# Side-chain edits in a minibinder against a biotin carboxyl carrier protein

Target, the biotin carboxyl carrier subunit of a gammaproteobacterial acetyl-CoA carboxylase: MELDISTHVSGQIWKLEVSEGEMVSKEQIICIVECMKMEIPIVAAESGHLKCWHVSEQDSVIEGQSIGVLVKGV

Starting binder, 93 residues: DEEDITEEDIREAIRLFRSLLKEFRRAAKEGDVAAMVRVLADMAKLLKRLSPREEAPEELRRRWRKALRERDWEGFAEVMQERFQSVVRKLLQ

A model of the two together, with the target as the first chain:
């Protein structure tokens, strides 16, 4: 079903690696958050597709913030 | 300017970082990438707490980006360990 995508760190959205509607595999890097000049990857928890992003590149984000929605599915 | 960080704080950070490395190794053995990423995030937060203004040396940043391109999870851990050791060394000077 739908899964929340949240950031584990505060920082800035460096790169959104996938577009809305795009298929993703479990453990695929889907977003990168820059914290302390380190690119911290965020991975898909399950295979499926990206429903939407709530953020854009360069946006500031806070730890625990929801940044998008993944639809689980094979 | 590290006036708020005591020697006791450094010892606690060392214990925490060692625990995070242990968790990372466990996740890597199990192939649990989500757990590995979560542990890397916790390591980054610890580093930010100890040295909020200091950026990683250019060599370590290059190795980090290489690990990212290659999906080299062990490489991430190695860079984090070296970064943590460097920060601790500076705090103890």
């Amino acid at each position: 079903m739908e899964l929340d995508i949240s950031t584990h760190v505060s920082g800035q959205i460096w790169k959104l690696e996938v577009s809305e509607g795009e298929m993703v595999s479990k453990e695929q890097i889907i977003c990168i958050v820059e914290c302390m000049k380190m690119e911290i990857p965020i991975v898909a928890a399950e295979s499926g597709h990206l429903k939407c992003w709530h953020v854009s590149e360069q946006d500031s984000v806070i730890e625990g913030q929801s940044i998008g929605v993944l639809v689980k599915g094979v | 300017d590290e006036e708020d960080i005591t020697e006791e704080d450094i010892r606690e950070a060392i214990r925490l970082f060692r625990s995070l490395l242990k968790e990372f190794r466990r996740a890597a053995k199990e192939g649990d990438v989500a757990a590995m990423v979560r542990v890397l995030a916790d390591m980054a937060k610890l580093l930010k707490r100890l040295s909020p203004r200091e950026e990683a040396p250019e060599e370590l940043r290059r190795r980090w980006r290489k690990a990212l391109r290659e999906r080299d999870w062990e490489g991430f851990a190695e860079v984090m360990q070296e970064r943590f050791q460097s920060v601790v060394r500076k705090l103890l000077q």

The target site centred on the stretch from Met36 to Val43, largely a strand, flanked by His8, Glu27, Ile29 and Glu63. The binder met it with helices 2, 3 and 4 and their connecting loops. Each step edited the working design, the best binder so far. All structures and binding effects came from computation rather than measurement.

## Leucine 68 to glutamate

In the leucine 68 to glutamate mutant, predicted binding was greatly diminished. The helix 3 leucine had grazed target Ile29, Ile32, Glu39 and Pro41. Glutamate brought negative charge near target Glu17 and Glu39, making repulsion a likely cause.

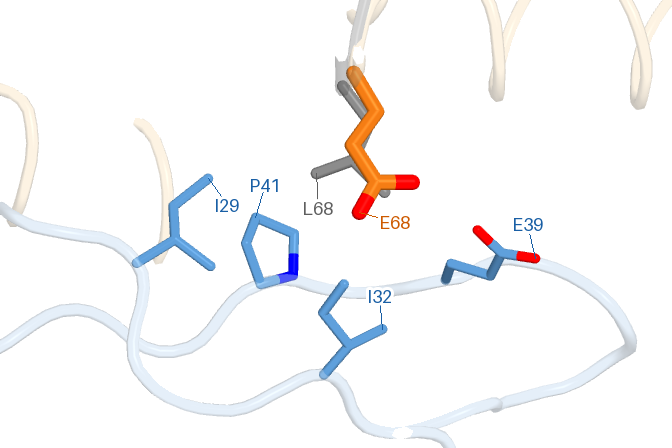
Leucine 68 (gray) to glutamate (orange), with target Ile29, Ile32, Glu39 and Pro41 (blue). The close-ups each come from a single predicted structure, whose polar contacts are dashed; some don't hold up in repeat predictions, and the text doesn't count them.

## Arginine 61 to leucine

Edited from arginine 61 to leucine, the binder was expected to bind about as strongly. Both helix 3 side chains lay against target Lys37, suggesting that this contact needed no charge. Arginine was retained.

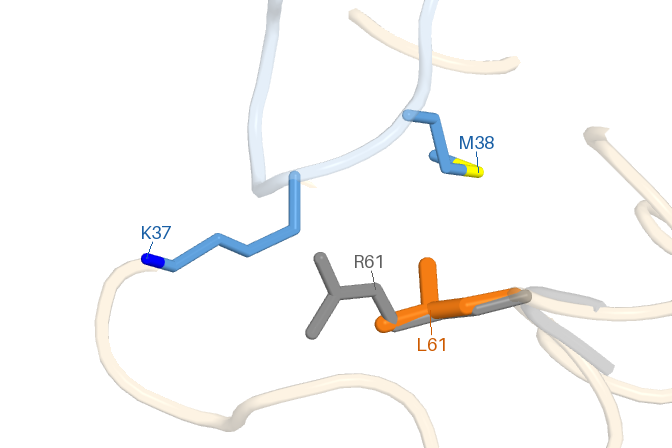
Arginine 61 to leucine, with target Lys37 and Met38.

## Arginine 65 to asparagine

When arginine 65 was changed to asparagine, modelled binding was severely weakened. Arginine had reached from helix 3 to target Glu39, which the shorter, neutral asparagine scarcely met. Losing a positive charge beside that carboxylate was a plausible cause.

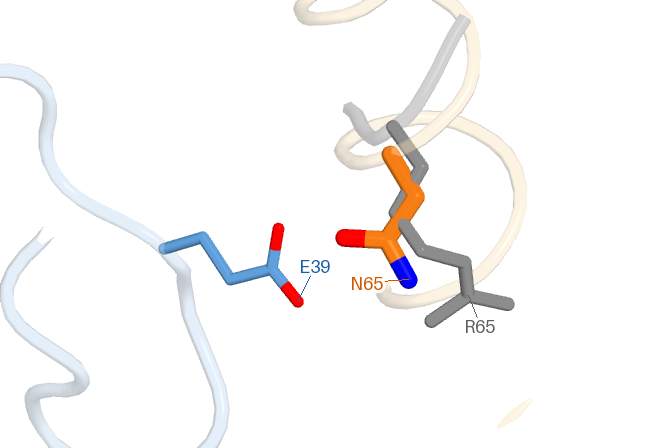
Arginine 65 to asparagine, with target Glu39.

## Aspartate 32 to proline and leucine 47 to phenylalanine

The variant combining aspartate 32 to proline with leucine 47 to phenylalanine was predicted to bind less strongly. Loop position 32 stayed at the fringe of target Glu27. On helix 2, phenylalanine pressed against target Met38, which leucine had only brushed, while binder Met80 lost that contact. The ring may have displaced Met80, but neither edit was tested alone.

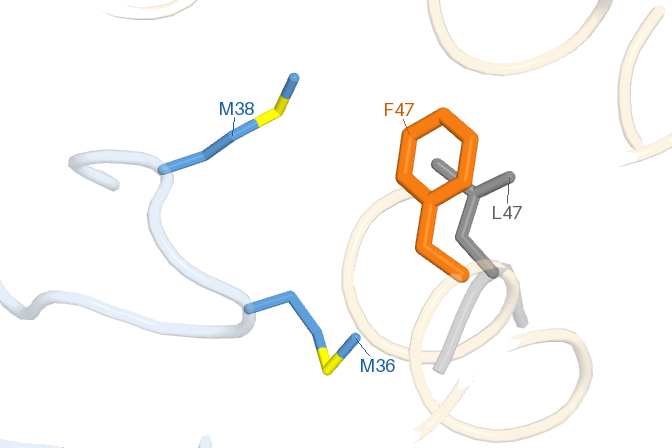
Leucine 47 to phenylalanine, with target Met36 and Met38.

## Phenylalanine 76 to methionine

Relative to the working design, phenylalanine 76 to methionine raised predicted affinity. The helix 4 phenylalanine had made no lasting target contact, whereas methionine settled against target Pro41. Binder Ala44, Lys45 and Ala56 also gained contacts with target Ile40, Val9 and Met38, respectively. A flexible nonpolar chain apparently fitted better than a rigid ring. The edit was carried forward.

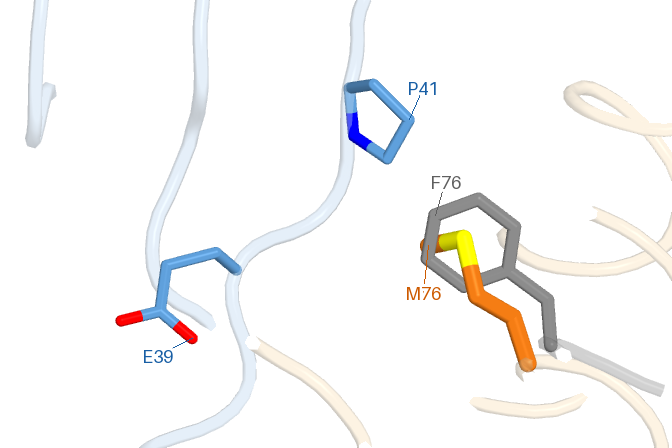
Phenylalanine 76 to methionine, with target Glu39 and Pro41.

## Tryptophan 64 to histidine

With tryptophan 64 to histidine, the binder was expected to bind less tightly. On helix 3, histidine preserved the contacts with target Met38 and Glu39, including a hydrogen bond to the Glu39 backbone, but no longer reached target Ile40. Other contacts shifted in both directions. The smaller, more polar ring probably covered this surface less well.

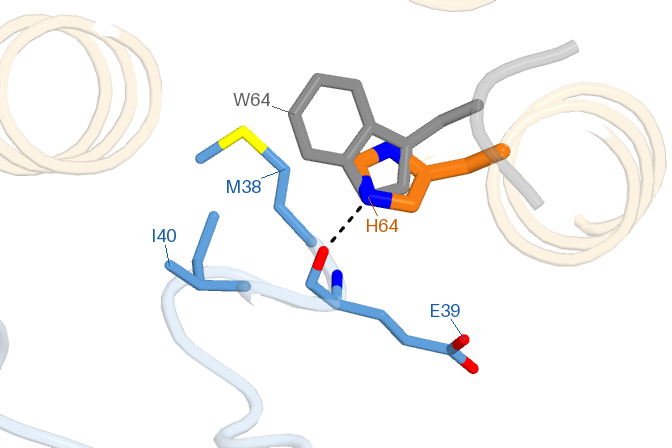
Tryptophan 64 to histidine, with target Met38, Glu39 and Ile40.

## Lysine 45 to arginine

In the lysine 45 to arginine mutant, predicted binding was preserved. The helix 2 arginine maintained the contact with target Val9 and the salt bridge to target Glu63, and also touched target His8 without evident benefit. Lysine was retained.

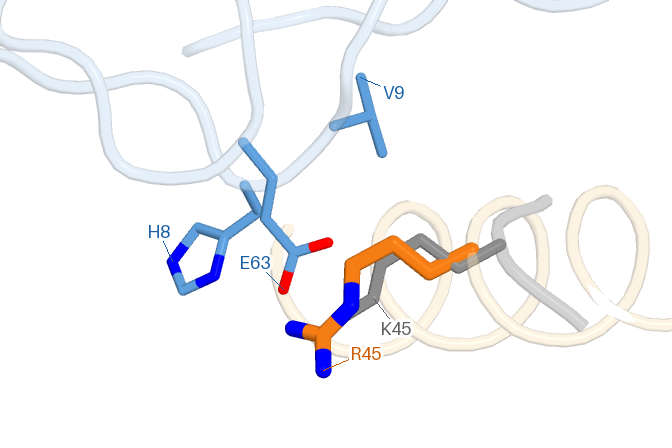
Lysine 45 to arginine, with target His8, Val9 and Glu63.

## Leucine 47 to threonine

Edited from leucine 47 to threonine, the binder was expected to bind about as well. Leucine's marginal contact with target Met36 disappeared, as did that of binder Ala44 with target Ile40. Neither seemed to contribute much, and leucine stayed.

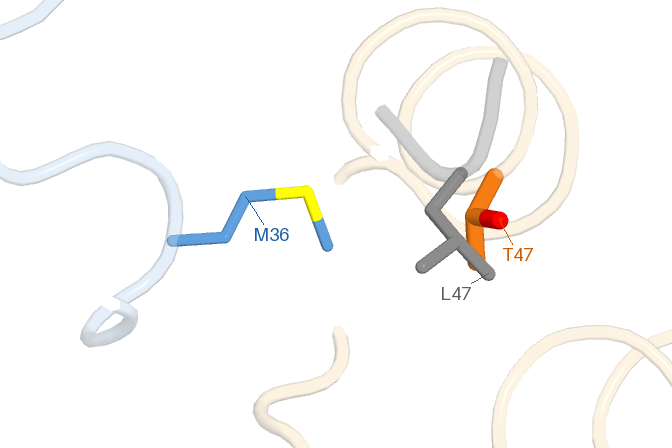
Leucine 47 to threonine, with target Met36.

## Arginine 61 to glutamine and valine 79 to alanine

When arginine 61 to glutamine and valine 79 to alanine were introduced together, modelled binding was essentially unchanged. Glutamine still lay against target Lys37, without arginine's like charge, while alanine on helix 4 gave up a faint contact with target Met38. Neither edit was kept.

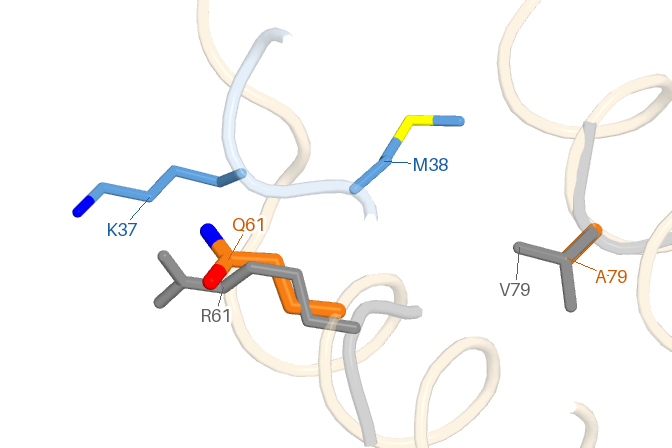
Arginine 61 to glutamine and valine 79 to alanine, with target Lys37 and Met38.

## Methionine 76 to arginine

The methionine 76 to arginine variant was predicted to bind far less strongly. It could not be placed reliably on the target, so its contacts were unknown. A charged group was presumably ill suited to the nonpolar spot that methionine had filled beside target Pro41.

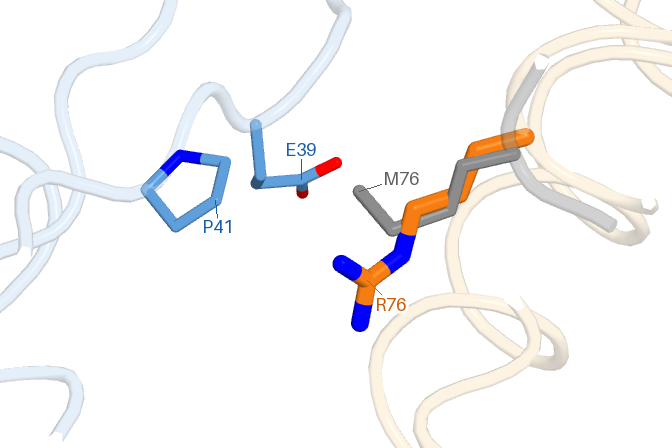
Methionine 76 to arginine, with target Glu39 and Pro41.

## Arginine 83 to phenylalanine

Against the working design, arginine 83 to phenylalanine increased computed affinity. Arginine on helix 4 had only skimmed target Met36, whereas the ring rested on both Met36 and Met38, whose sulfur-containing side chains suit aromatic partners. Among other shifts, binder Asp42 gained a hydrogen bond to target His8, and binder Ala56 a backbone hydrogen bond with target Met36. The edit was carried forward.

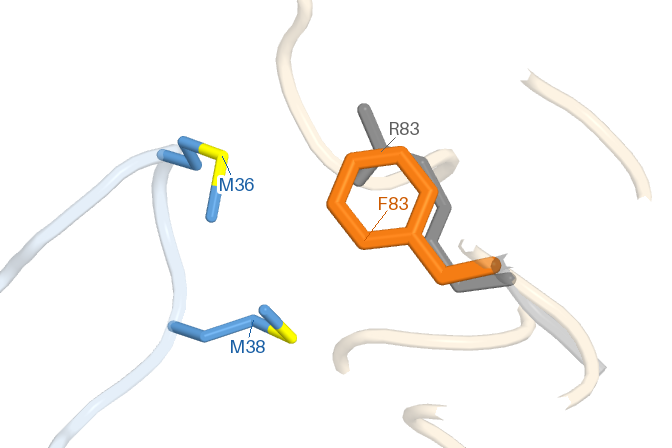
Arginine 83 to phenylalanine, with target Met36 and Met38.

## Alanine 41 to valine

With alanine 41 to valine, the binder was expected to hold the target less tightly. The helix 2 valine still touched target His8, but binder Asp42 and Lys45 lost their interactions with it. The branched side chain may have crowded the histidine away from them.

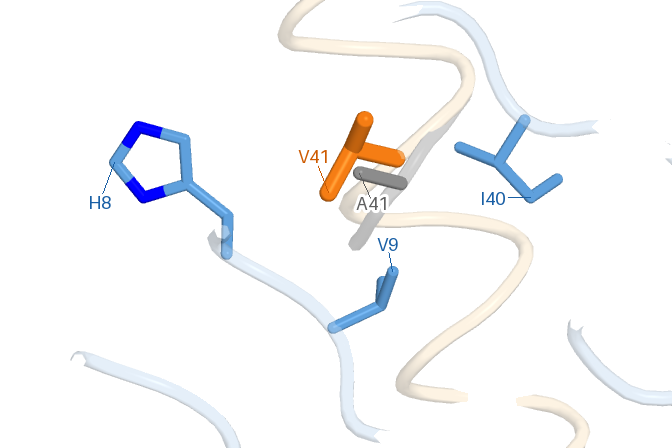
Alanine 41 to valine, with target His8, Val9 and Ile40.

## Glutamate 54 to aspartate and alanine 56 to serine

In the mutant carrying glutamate 54 to aspartate and alanine 56 to serine, predicted binding was diminished. Within this loop, position 54 remained peripheral to target Met36. Serine kept alanine's contacts and added a hydrogen bond to the Met36 backbone, while binder Lys45 lost target His8. These changes did not clearly explain the decline.

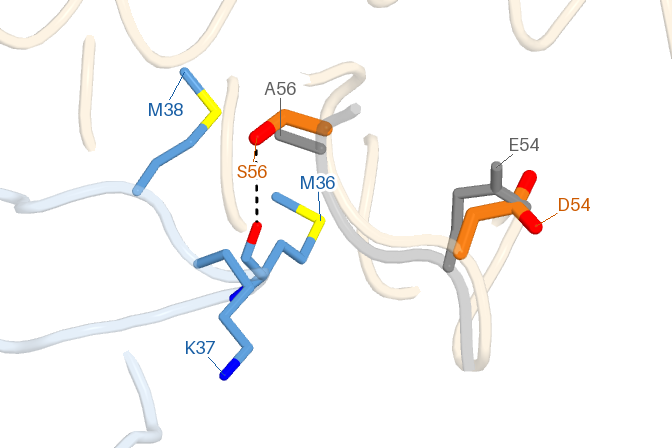
Glutamate 54 to aspartate and alanine 56 to serine, with target Met36, Lys37 and Met38.

## Methionine 76 to proline

Edited from methionine 76 to proline, the binder was expected to bind less strongly. Proline did not reach target Pro41, and binder Ala41, Asp42 and Lys45 all lost contact with target His8. Besides being short, proline may have distorted helix 4.

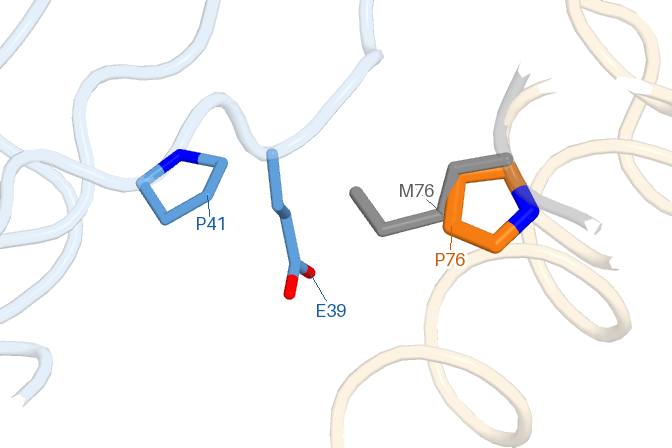
Methionine 76 to proline, with target Glu39 and Pro41.

## Isoleucine 5 to valine and lysine 45 to alanine

When isoleucine 5 to valine and lysine 45 to alanine were introduced, modelled binding improved. Loop position 5 made no stable target contact in either form. Alanine largely withdrew from target His8, Val9 and Glu63, but binder Arg49 took over the salt bridge to Glu63, and binder Lys48 reached target Cys35. Removing a long side chain may have let its neighbours settle, although the edits were not separated. Both were carried forward.

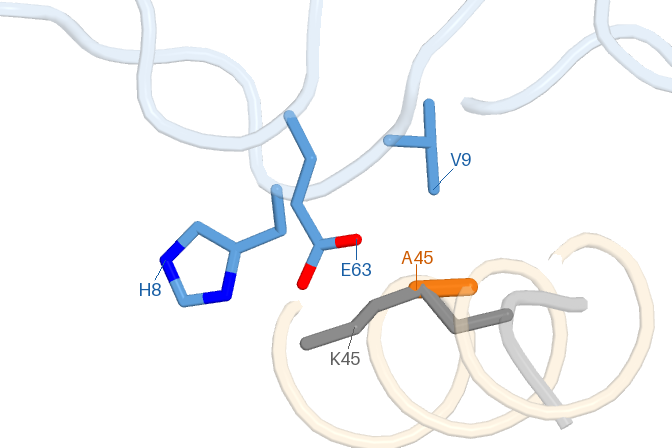
Lysine 45 to alanine, with target His8, Val9 and Glu63.

## Valine 33 to threonine and alanine 56 to arginine

The variant with valine 33 to threonine and alanine 56 to arginine was predicted to bind more weakly. Threonine on helix 2 kept valine's contact with target Glu27. Arginine lay against target Lys37 and hydrogen-bonded to its backbone, while binder Arg61 lost that residue. Crowding among positive side chains was possible, but neither edit could be singled out.

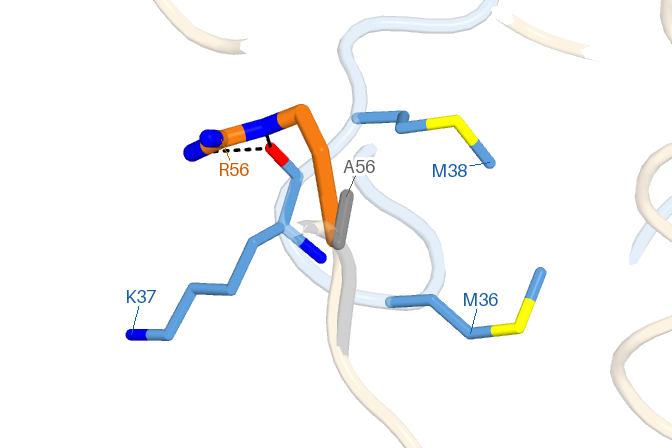
Alanine 56 to arginine, with target Met36, Lys37 and Met38.

## Arginine 65 to lysine

Arginine 65 to lysine kept predicted affinity near that of the working design. Lysine, like asparagine earlier, made only glancing contact with target Glu39, so positive charge appeared to matter more than close packing. Arginine was retained.

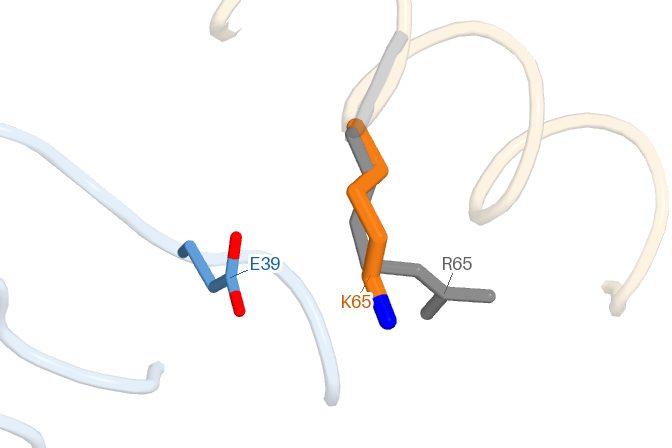
Arginine 65 to lysine, with target Glu39.

## Methionine 80 to leucine

With methionine 80 to leucine, the binder was expected to bind much as before. Both helix 4 side chains rested on target Met38, suggesting that either nonpolar residue served. Methionine was retained.

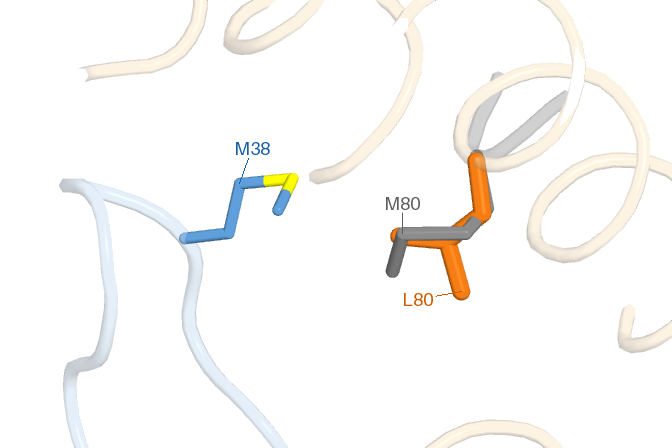
Methionine 80 to leucine, with target Met38.

## The resulting design and the target's preferences

Best design overall: DEEDVTEEDIREAIRLFRSLLKEFRRAAKEGDVAAMVRVLADMAALLKRLSPREEAPEELRRRWRKALRERDWEGMAEVMQEFFQSVVRKLLQ

It carried isoleucine 5 to valine, lysine 45 to alanine, phenylalanine 76 to methionine and arginine 83 to phenylalanine. Its interface was modelled with confidence, and its predicted binding far exceeded that of the starting binder.

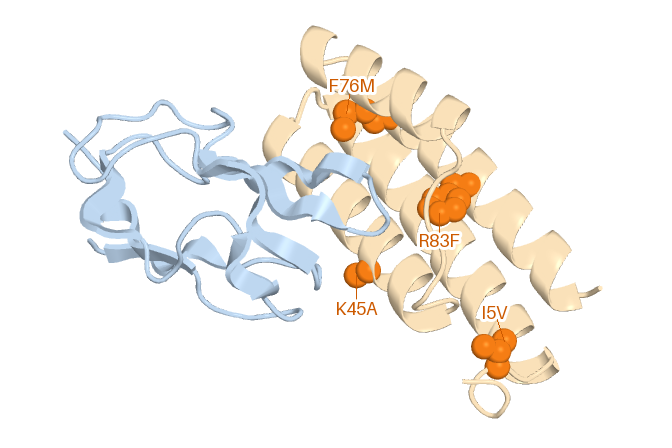
The final complex, with the target in pale blue, the binder in pale orange and the changed side chains as orange spheres.

The predictions favored nonpolar cover for the target's stretch from Met36 to Pro41. Binder Phe83 lay over its two methionines, Trp64 spanned Met38 to Ile40 with a hydrogen bond to the target backbone, and the flexible Met76 met Pro41 alongside Leu68. Methionine or leucine served at binder position 80. Around this core, the models favored a positive side chain at 65 near target Glu39 and a small one at 41 beside target His8. Alanine at 45, with Arg49 pairing with target Glu63, and alanine at 56 were also preferred, though only on evidence from paired edits. Position 61 was tolerant, and 47 accepted a smaller residue.

The predictions disfavored an acid at binder position 68, a short neutral residue at 65, histidine at 64, valine at 41, and arginine, proline or the original phenylalanine at 76. Extra hydrogen bonds alone did not ensure better predicted binding.